# Side-chain replacements in an antibody Fv against the cyclin-dependent kinases regulatory subunit

Our target is the eukaryotic cyclin-dependent kinases regulatory subunit: MPADQIQYSEKYFDDKFEYRHVILPADLAKHVPKAHLMTETEWRNLGVQQSPGWVHYMVHAPEPHVILFRRKRVEEENAPQVASAPRSQSTGLAGVRG

Our starting Fv, numbered sequentially along each chain, is: VH: QITLKESGPTLVKPTQTLTLTCSFSGFSLSTEGMGVGWIRQPPGKALEWLALILYNGIRVHTTSLKTRLTISKDTSKNQVVLTMTNMDPVDTATYYCARVVMQGLGLLTDKLIWGQGTTVTVSS VL: ELVLTQPPSVSAAPGQKVTISCSGSSSNIAKYYLSWYQQLPGTAPKLLIYDNNKRPSGIPDRFSGSKSGTSATLGITGLQTGDEADYYCGTFELLTFSMVFGGGTELTVL

In silico complex, binder last:
Amino acid sequence: MPADQIQYSEKYFDDKFEYRHVILPADLAKHVPKAHLMTETEWRNLGVQQSPGWVHYMVHAPEPHVILFRRKRVEEENAPQVASAPRSQSTGLAGVRG
Amino acid sequence: QITLKESGPTLVKPTQTLTLTCSFSGFSLSTEGMGVGWIRQPPGKALEWLALILYNGIRVHTTSLKTRLTISKDTSKNQVVLTMTNMDPVDTATYYCARVVMQGLGLLTDKLIWGQGTTVTVSS
Amino acid sequence: ELVLTQPPSVSAAPGQKVTISCSGSSSNIAKYYLSWYQQLPGTAPKLLIYDNNKRPSGIPDRFSGSKSGTSATLGITGLQTGDEADYYCGTFELLTFSMVFGGGTELTVL
């Protein structure tokens, strides 16, 4: 089954988000939308299996078979952050080599 | 000219926390694609990649040590700090920091520049 | 997860040629870009080869790299006593966002 060939990265993080990417086999990668970010239903229909809350947040055009996910980190006691600023800003990685 | 230098204690007792500082010059962690990685090498053994911190604050830790490692940066001081908890004699190694350049999702291995390394012995 | 395997040691006389292999554990290494490092005693590793077969500036052409679908090879011709060192293959693995290094090969010049 092509979905058995999906590879899941370990999680990585910054101050706001945790991240994960998945590497799709060629048979599945050809079905990845080129012009929009996938909804949860769409990436689950490709066979990606992970807990709820992951968001396909960026299209990496040079390597479209690499699907980039993030979700907000669960902070202890999710205290209100009125007028607070994040400690750091981060985005996912971009570009390709290898 | 890019240079990196590791500093910290050379002797640590078992269970203690190791803190290593990478001080560098010739590049800035404010520059897109820049990062600092940490590698260690036990005496007579192979190189082991430990952790990476990128310009944008993303941190990656080797899976086997992720509960023991913390990596942080101070961009204005050109420093990166690695902390490893619960040290054990098997963690005796030379520790290197290295300048990393990412292009997209790839590390450019021809742009990897190593510090001289610092030897840490874990012994009672 | 990727494991890179190298012979633990090789030896040759000065002036001779030696090759050092690097193979992947359970998967074809065709999709990976291999690098090679020289580590002289008491020093940090030095890049010899990147992207399978490219030499950075300052590396003499007697060092060469190649890759087939099953393994990578570092070649050293005109062997010198100063080449006595440990040699590592390495690659960046996207799945872990980490460098993976081979176990190393000790080159002895006899």
């Amino acid at each position: 089954m092509p979905a058995d060939q999906i590879q899941y990265s370990e999680k990585y993080f910054d101050d706001k988000f945790e991240y994960r990417h998945v590497i799709l086999p060629a048979d599945l990668a050809k079905h990845v939308p080129k012009a929009h970010l996938m909804t949860e239903t769409e990436w689950r229909n490709l066979g990606v299996q992970q807990s709820p809350g992951w968001v396909h947040y960026m299209v990496h055009a040079p390597e479209p078979h690499v699907i980039l996910f993030r979700r907000k980190r669960v902070e202890e006691e999710n205290a209100p952050q009125v007028a607070s600023a994040p400690r750091s800003q981060s985005t996912g990685l971009a570009g390709v080599r290898g | 000219q890019i240079t990196l230098k590791e500093s910290g204690p050379t002797l640590v007792k078992p269970t203690q926390t190791l803190t290593l500082t990478c001080s560098f010059s010739g590049f800035s962690l404010s520059t897109e694609g820049m990062g600092v990685g940490w590698i260690r090498q036990p005496p007579g053994k192979a190189l082991e990649w430990l952790a990476l911190i990128l310009y944008n604050g993303i941190r990656v830790h080797t899976t086997s040590l992720k509960t023991r490692l913390t990596i942080s940066k101070d961009t204005s001081k050109n420093q990166v700090v690695l902390t490893m908890t619960n040290m054990d004699p098997v963690d005796t190694a030379t520790y290197y920091c290295a300048r990393v350049v990412m292009q997209g999702l790839g590390l450019l291995t021809d742009k990897l520049i190593w510090g001289q390394g610092t030897t840490v012995t874990v012994s009672s | 997860e990727l494991v890179l395997t190298q012979p633990p040691s090789v030896s040759a006389a000065p002036g001779q040629k030696v090759t050092i292999s690097c193979s992947g554990s359970s998967s074809n290494i065709a999709k990976y870009y291999l690098s090679w490092y020289q580590q002289l005693p008491g020093t940090a590793p030095k890049l010899l080869i990147y992207d399978n077969n490219k030499r950075p500036s300052g590396i003499p052409d007697r060092f060469s790299g190649s890759k087939s679908g099953t393994s990578a090879t570092l070649g050293i011709t005109g062997l010198q006593t100063g080449d006595e060192a440990d040699y590592y293959c390495g690659t960046f693995e996207l799945l872990t966002f980490s460098m993976v290094f081979g176990g190393g090969t000790e080159l002895t010049v006899l």

Every structure and effect we discuss comes from computational prediction, and no binding has been measured.

## Round 1: VL F92Y

We begin with VL F92Y, and the modelled interface deteriorates. Neither phenylalanine nor tyrosine makes lasting contact with the target from this CDR-L3 position, so the added hydroxyl presumably acts indirectly. The Fv shifts, and although it picks up contacts elsewhere, VH Lys66 loses its salt bridge to target Glu10 and VH Leu105 leaves target Val66. The starting design remains the parent sequence.

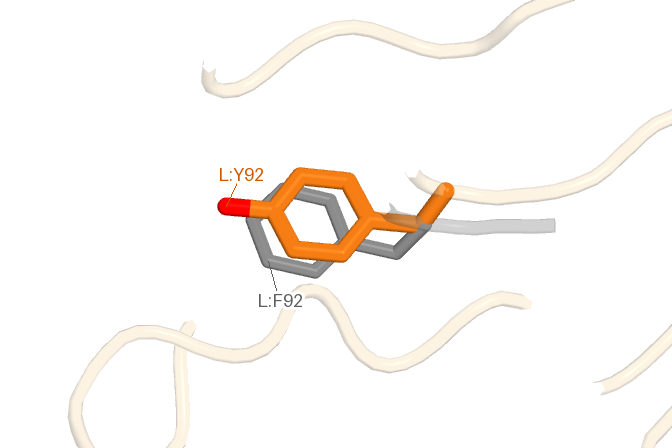
VL F92Y, with the old side chain in gray and the new one in orange; target residues, blue in the close-ups, are too distant to appear here. Only one of the repeated predictions is pictured each time, with dashes for its possible hydrogen bonds; only those that persist from model to model count as bonds in the text.

## Round 2: VH H61L

VH H61L, in CDR-H2, is predicted to stabilize the complex. Histidine and leucine both rest against target Phe13, but the fully nonpolar leucine is plausibly the better partner for that ring. Target Glu10 also changes partners, giving up its salt bridge with VH Lys66 for a hydrogen bond with VH Thr63 and a backbone hydrogen bond with VL Leu95. We carry VH Leu61 forward.

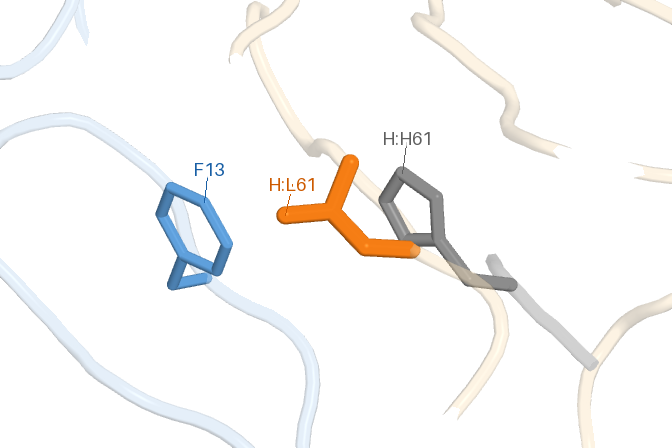
VH H61L beside target Phe13.

## Round 3: VH N56S

With VH N56S, the modelled interface is essentially unchanged. The CDR-H2 asparagine hydrogen-bonds to the backbone of target Ser90, whereas the shorter serine only grazes target Gly92. That bond seems to be worth little, perhaps because water can satisfy the same polar groups. We keep the asparagine.

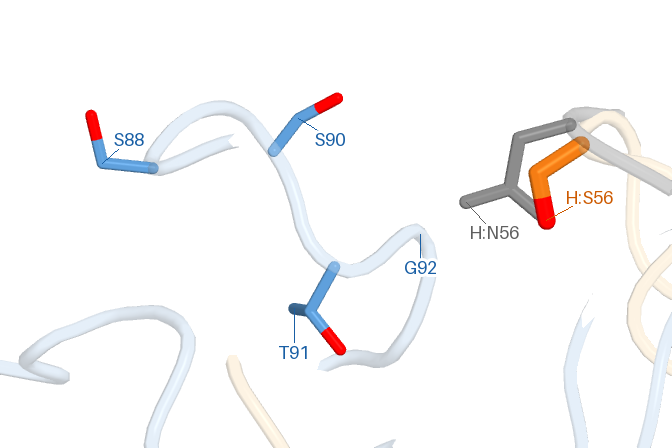
VH N56S with target Ser88, Ser90, Thr91 and Gly92.

## Round 4: VH G106L

Next comes VH G106L in CDR-H3, and the modelled interface improves. Neither residue holds a consistent contact with the target, so direct packing does not explain the gain. The Fv does move, and one possibility is that replacing a flexible glycine restricts the loop to more useful shapes. VH Leu106 joins the parent sequence.

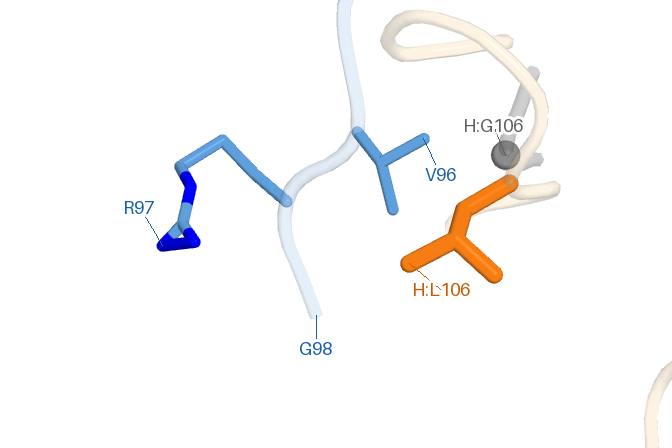
VH G106L with target Val96, Arg97 and Gly98.

## Round 5: VH L105Q + VL D51E

Together, VH L105Q + VL D51E are predicted to destabilize the complex severely. VH Leu105 nestles among target His60, Val66, Leu68 and Val96, while glutamine retains only Leu68 of that group. At VL 51, in CDR-L2, neither acid engages the target in this comparison. A polar amide on a largely hydrophobic patch is the likelier cause, though this round cannot separate the two replacements. We take neither.

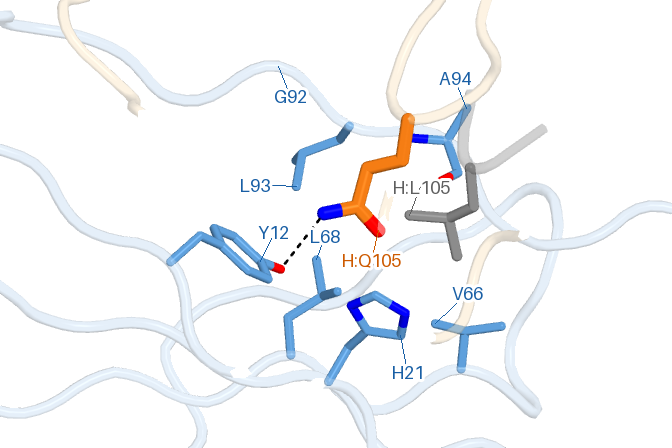
VH L105Q among target residues including His21, Val66 and Leu68.

## Round 6: VL L95V + F97Y

The CDR-L3 pair VL L95V + F97Y makes the modelled interface deteriorate. VL Leu95 reaches target Gln7, Ser9 and Ile23, and its backbone bonds to that of target Glu10. Valine, shorter and branched closer to the backbone, keeps only the Gln7 contact. At VL 97, tyrosine still meets target Tyr12 and His21 but loses target Leu93. The bond from VH Thr63 to target Glu10 also goes. Lost reach at VL 95 is a reasonable explanation, but either replacement could contribute, and the parent sequence stands.

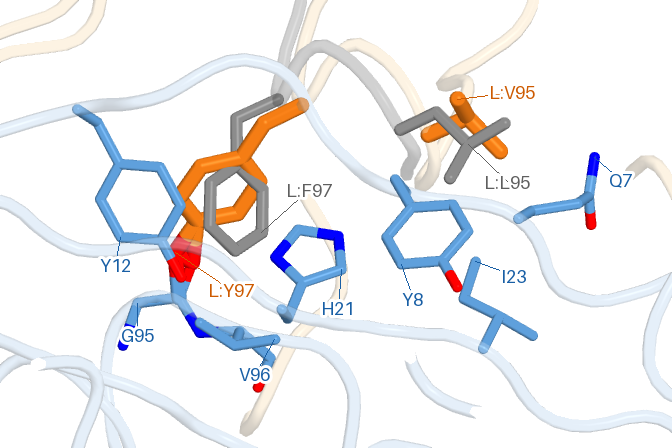
VL L95V + F97Y with target residues including Gln7, Tyr12, His21 and Ile23.

## Round 7: VH V60W + L61M

Back in CDR-H2, we try VH V60W + L61M, and the modelled interface deteriorates sharply. The immediate partners are the same as before, target Tyr12 for VH 60 and target Phe13 for VH 61. The losses appear elsewhere: VH Leu105 comes off target Val66, VL Leu95 off target Ile23, and VL Phe97 off target His21. The bulky tryptophan may be levering the Fv out of position, although methionine could share the blame. Both are set aside.

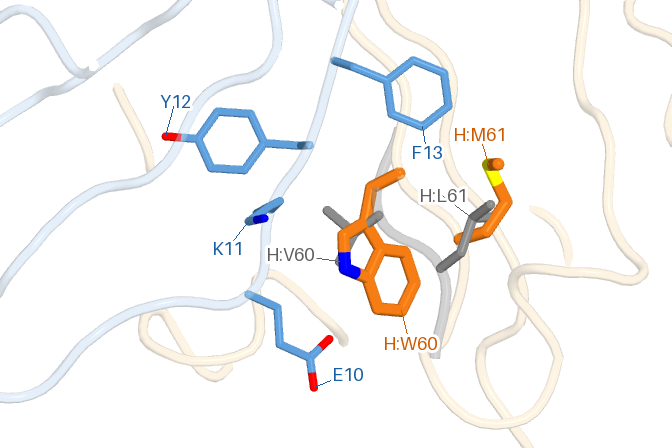
VH V60W + L61M alongside target Glu10, Lys11, Tyr12 and Phe13.

## Round 8: VL L94H

VL L94H is predicted to destabilize the complex greatly. This CDR-L3 leucine lies against His21 and Ile23 on a target strand, and its backbone hydrogen-bonds to that same His21. The incoming histidine keeps only the Ile23 contact, and the Fv repositions. We can infer that a flat, polar ring fits poorly where leucine both covers the strand and places the backbone for bonding. Leucine stays.

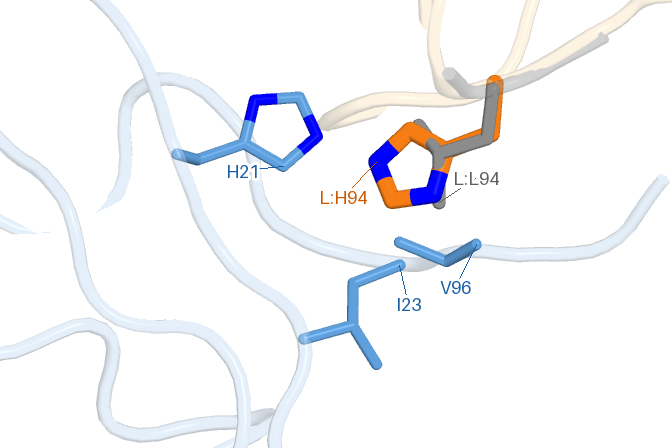
VL L94H with target His21, Ile23 and Val96, the old binder superimposed on the new pose.

## Round 9: VH L105N + VL F97L

When we combine VH L105N + VL F97L, the modelled interface deteriorates. Asparagine at VH 105 gives up target His60, Val66, Leu68 and Val96, and touches target Leu93 instead. Leucine at VL 97 loses that Leu93 but holds target Tyr12 and His21. Once again an amide at VH 105 withdraws from the hydrophobic patch, which suggests a preference for a nonpolar side chain, though once again a second replacement clouds the reading. We keep the parent sequence.

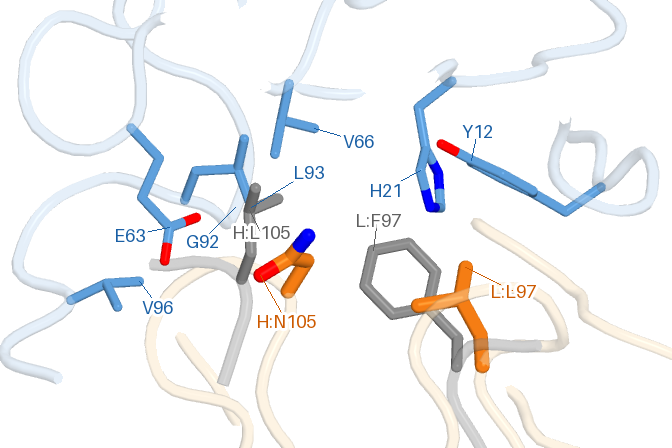
VH L105N + VL F97L with target residues including Tyr12, His21, Val66, Leu93 and Val96.

## Round 10: VH L61G

VH L61G brings a large deterioration of the modelled interface. Glycine has no side chain to offer target Phe13, and the damage spreads. VH Arg59 stops packing against the same ring, VL Phe97 leaves target Tyr12, and target Glu10 trades VH Thr63 for VH Lys66. That restored salt bridge evidently cannot compensate. The leucine appears to anchor this whole region, and we retain it.

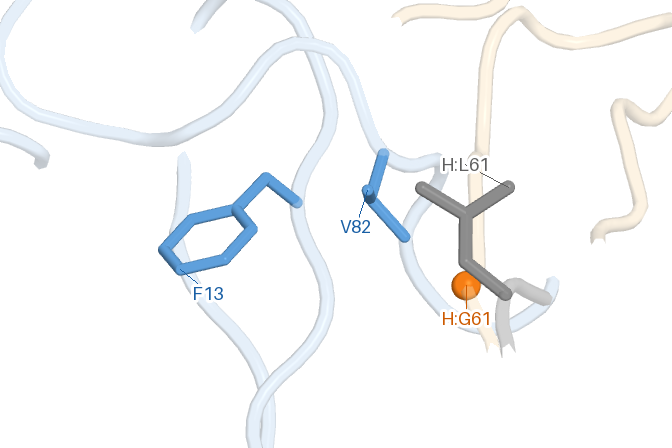
VH L61G with target Phe13 and Val82.

## Round 11: VH L61M

On its own, VH L61M is predicted to destabilize the complex. Methionine still contacts target Phe13, so being nonpolar seems insufficient, and leucine's compact, branched shape may fit better than a flexible chain. The loss is smaller than in round 7, which has the same parent sequence, implying that the tryptophan there adds harm of its own. VH Leu61 remains.

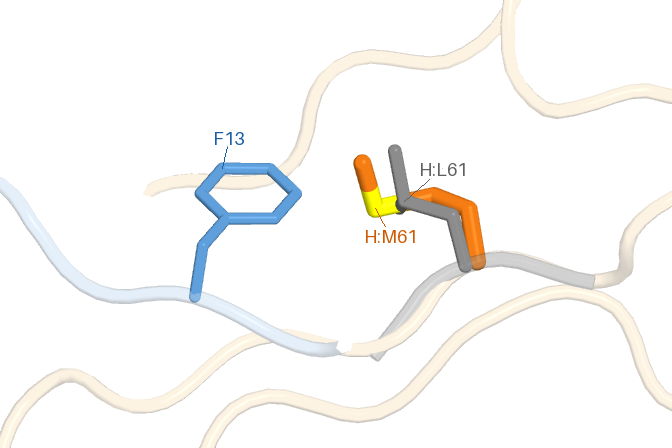
VH L61M next to target Phe13.

## Round 12: VL F92Y + F97M

With VL F92Y + F97M, the modelled interface improves. Methionine at VL 97 preserves the contacts with target Tyr12 and His21 and drops target Leu93, while VL 92 still has no stable target partner. As the Fv resettles, VH Leu105 moves from target His60 and Val66 to target His21.

The contacts offer no clear explanation, since tyrosine and leucine at VL 97 keep the same partners in less favorable designs. Methionine may adapt more readily to the two target rings. But we never see it alone, and VL F92Y is unfavorable by itself in the starting design, so the credit belongs to the pair. Both enter the parent sequence.

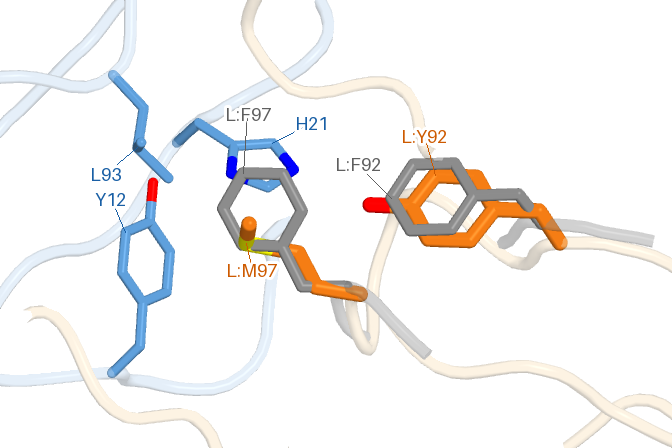
VL F92Y + F97M with target Tyr12, His21 and Leu93.

## Round 13: VH L106I

VH L106I leaves the predicted stability about where it is. Leucine just brushes target Glu63 and Val96, and isoleucine brushes only the former. With so little contact, the position of the branch apparently matters little. We stay with leucine.

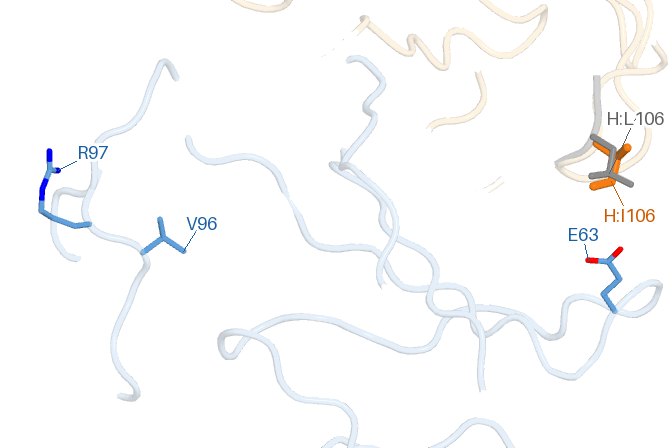
VH L106I near target Glu63, Val96 and Arg97.

## Round 14: VH N56S + L61H

The combination VH N56S + L61H is predicted to destabilize the complex. At VH 56, asparagine now has no regular partner, and serine merely skims target Asp14. Histidine at VH 61 still meets target Phe13, but target Glu10 returns to VH Lys66 and loses its hydrogen bonds with VH Thr63 and VL Leu95. This reverses the exchange in round 2. Since serine alone is neutral in an earlier parent sequence, histidine is the probable cause. Neither is kept.

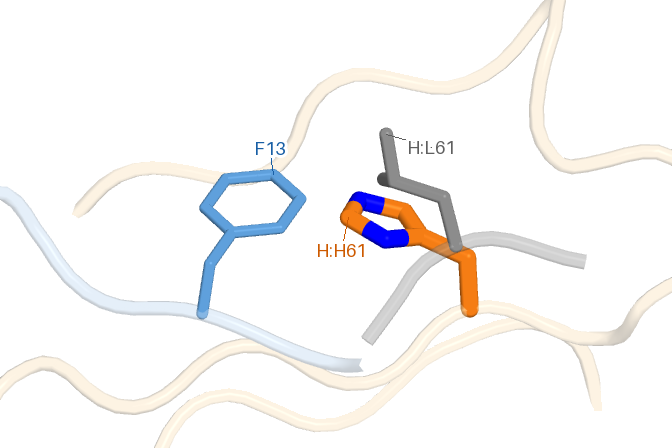
VH L61H beside target Phe13.

## Round 15: VH I58L

After VH I58L, the modelled interface holds level. Isoleucine at this CDR-H2 position touches target Tyr19, and leucine adds target Tyr12 and Phe13. Notice that touching more residues need not raise predicted stability. Either aliphatic shape seems to suit these aromatic neighbors, and isoleucine stays.

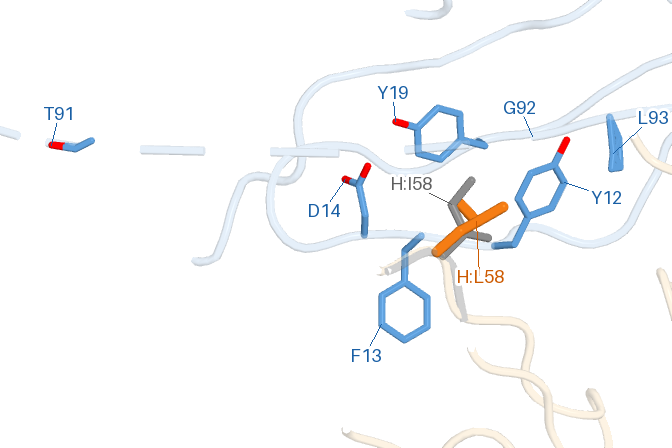
VH I58L among target residues including Tyr12, Phe13 and Tyr19.

## Round 16: VL D51E

VL D51E makes no appreciable difference to the predicted stability. In the current parent sequence, the aspartate forms a salt bridge with target Arg97, which the longer glutamate fails to maintain. That bridge, near the target's end, therefore looks dispensable. The result also supports VH L105Q as the main problem in round 5, although the parent sequence differs. We retain aspartate.

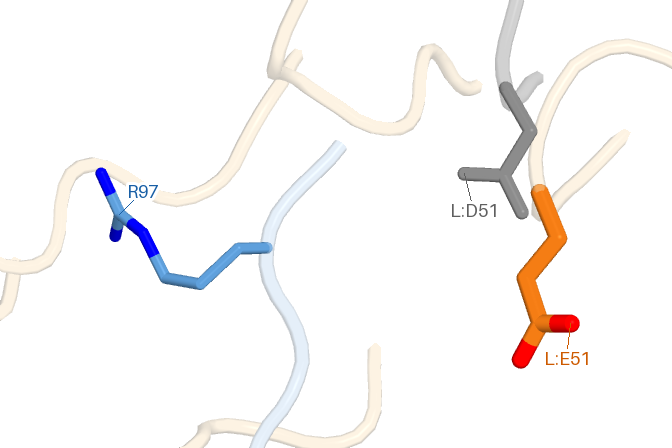
VL D51E with target Arg97.

## Round 17: VH G104T + VL Y33F

For VH G104T + VL Y33F, the modelled interface neither improves nor deteriorates noticeably. Threonine in CDR-H3 reaches target His60, where glycine has no contact, while phenylalanine in CDR-L1 loses tyrosine's faint touch on target Arg97. The effects may both be small, or they may cancel. The parent sequence is unchanged.

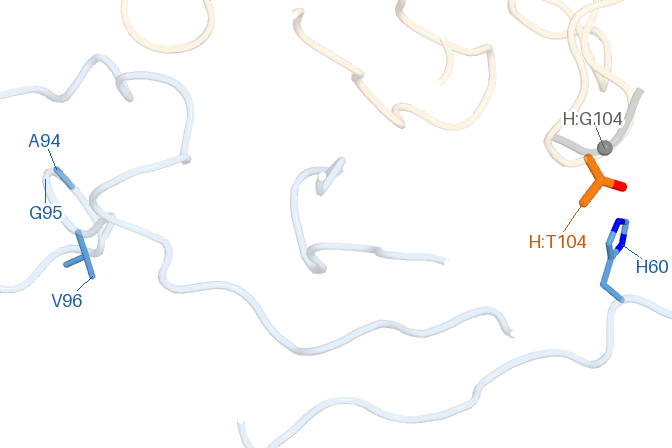
VH G104T with target His60, Ala94, Gly95 and Val96.

## VH H61L + G106L with VL F92Y + F97M

The best design overall comes from round 12 and carries these four replacements. Its modelled interface is greatly improved over the start and is predicted with confidence.

Here is its sequence: VH: QITLKESGPTLVKPTQTLTLTCSFSGFSLSTEGMGVGWIRQPPGKALEWLALILYNGIRVLTTSLKTRLTISKDTSKNQVVLTMTNMDPVDTATYYCARVVMQGLLLLTDKLIWGQGTTVTVSS VL: ELVLTQPPSVSAAPGQKVTISCSGSSSNIAKYYLSWYQQLPGTAPKLLIYDNNKRPSGIPDRFSGSKSGTSATLGITGLQTGDEADYYCGTYELLTMSMVFGGGTELTVL

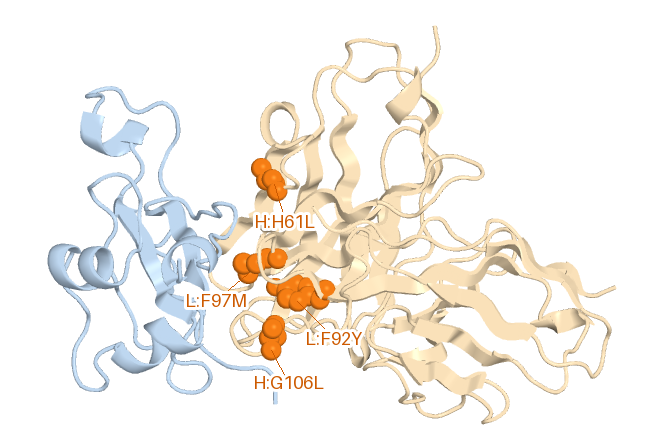
The whole final complex, with the target in pale blue, the binder in pale orange, and the side chains that differ from the start as orange spheres.

So what does this target want from a binder? The predictions favor nonpolar side chains of moderate size against target Tyr12, Phe13, Tyr19, His21 and Ile23. In VH, that means leucine at 61, valine at 60, and isoleucine or leucine at 58. In VL, it means leucine at 94 and, with less direct evidence, leucine at 95 and methionine at 97 paired with tyrosine at 92. In CDR-H3, they favor leucine at VH 105 and either leucine or isoleucine at VH 106.

Hydrogen bonds appear to hold this packing in register. The backbones of VH Arg59, VL Leu94 and VL Leu95 bond to target Phe13, His21 and Glu10, respectively, and VH Thr63 also bonds to target Glu10. VH Arg59 adds a salt bridge to target Asp15, though no replacement tests its value. Polar contacts with target Ser90 and Arg97 seem to matter little.

The predictions argue against glycine, histidine or methionine at VH 61 and against histidine at VL 94. From paired replacements, they also caution against tryptophan at VH 60, an amide at VH 105 and a shorter side chain at VL 95.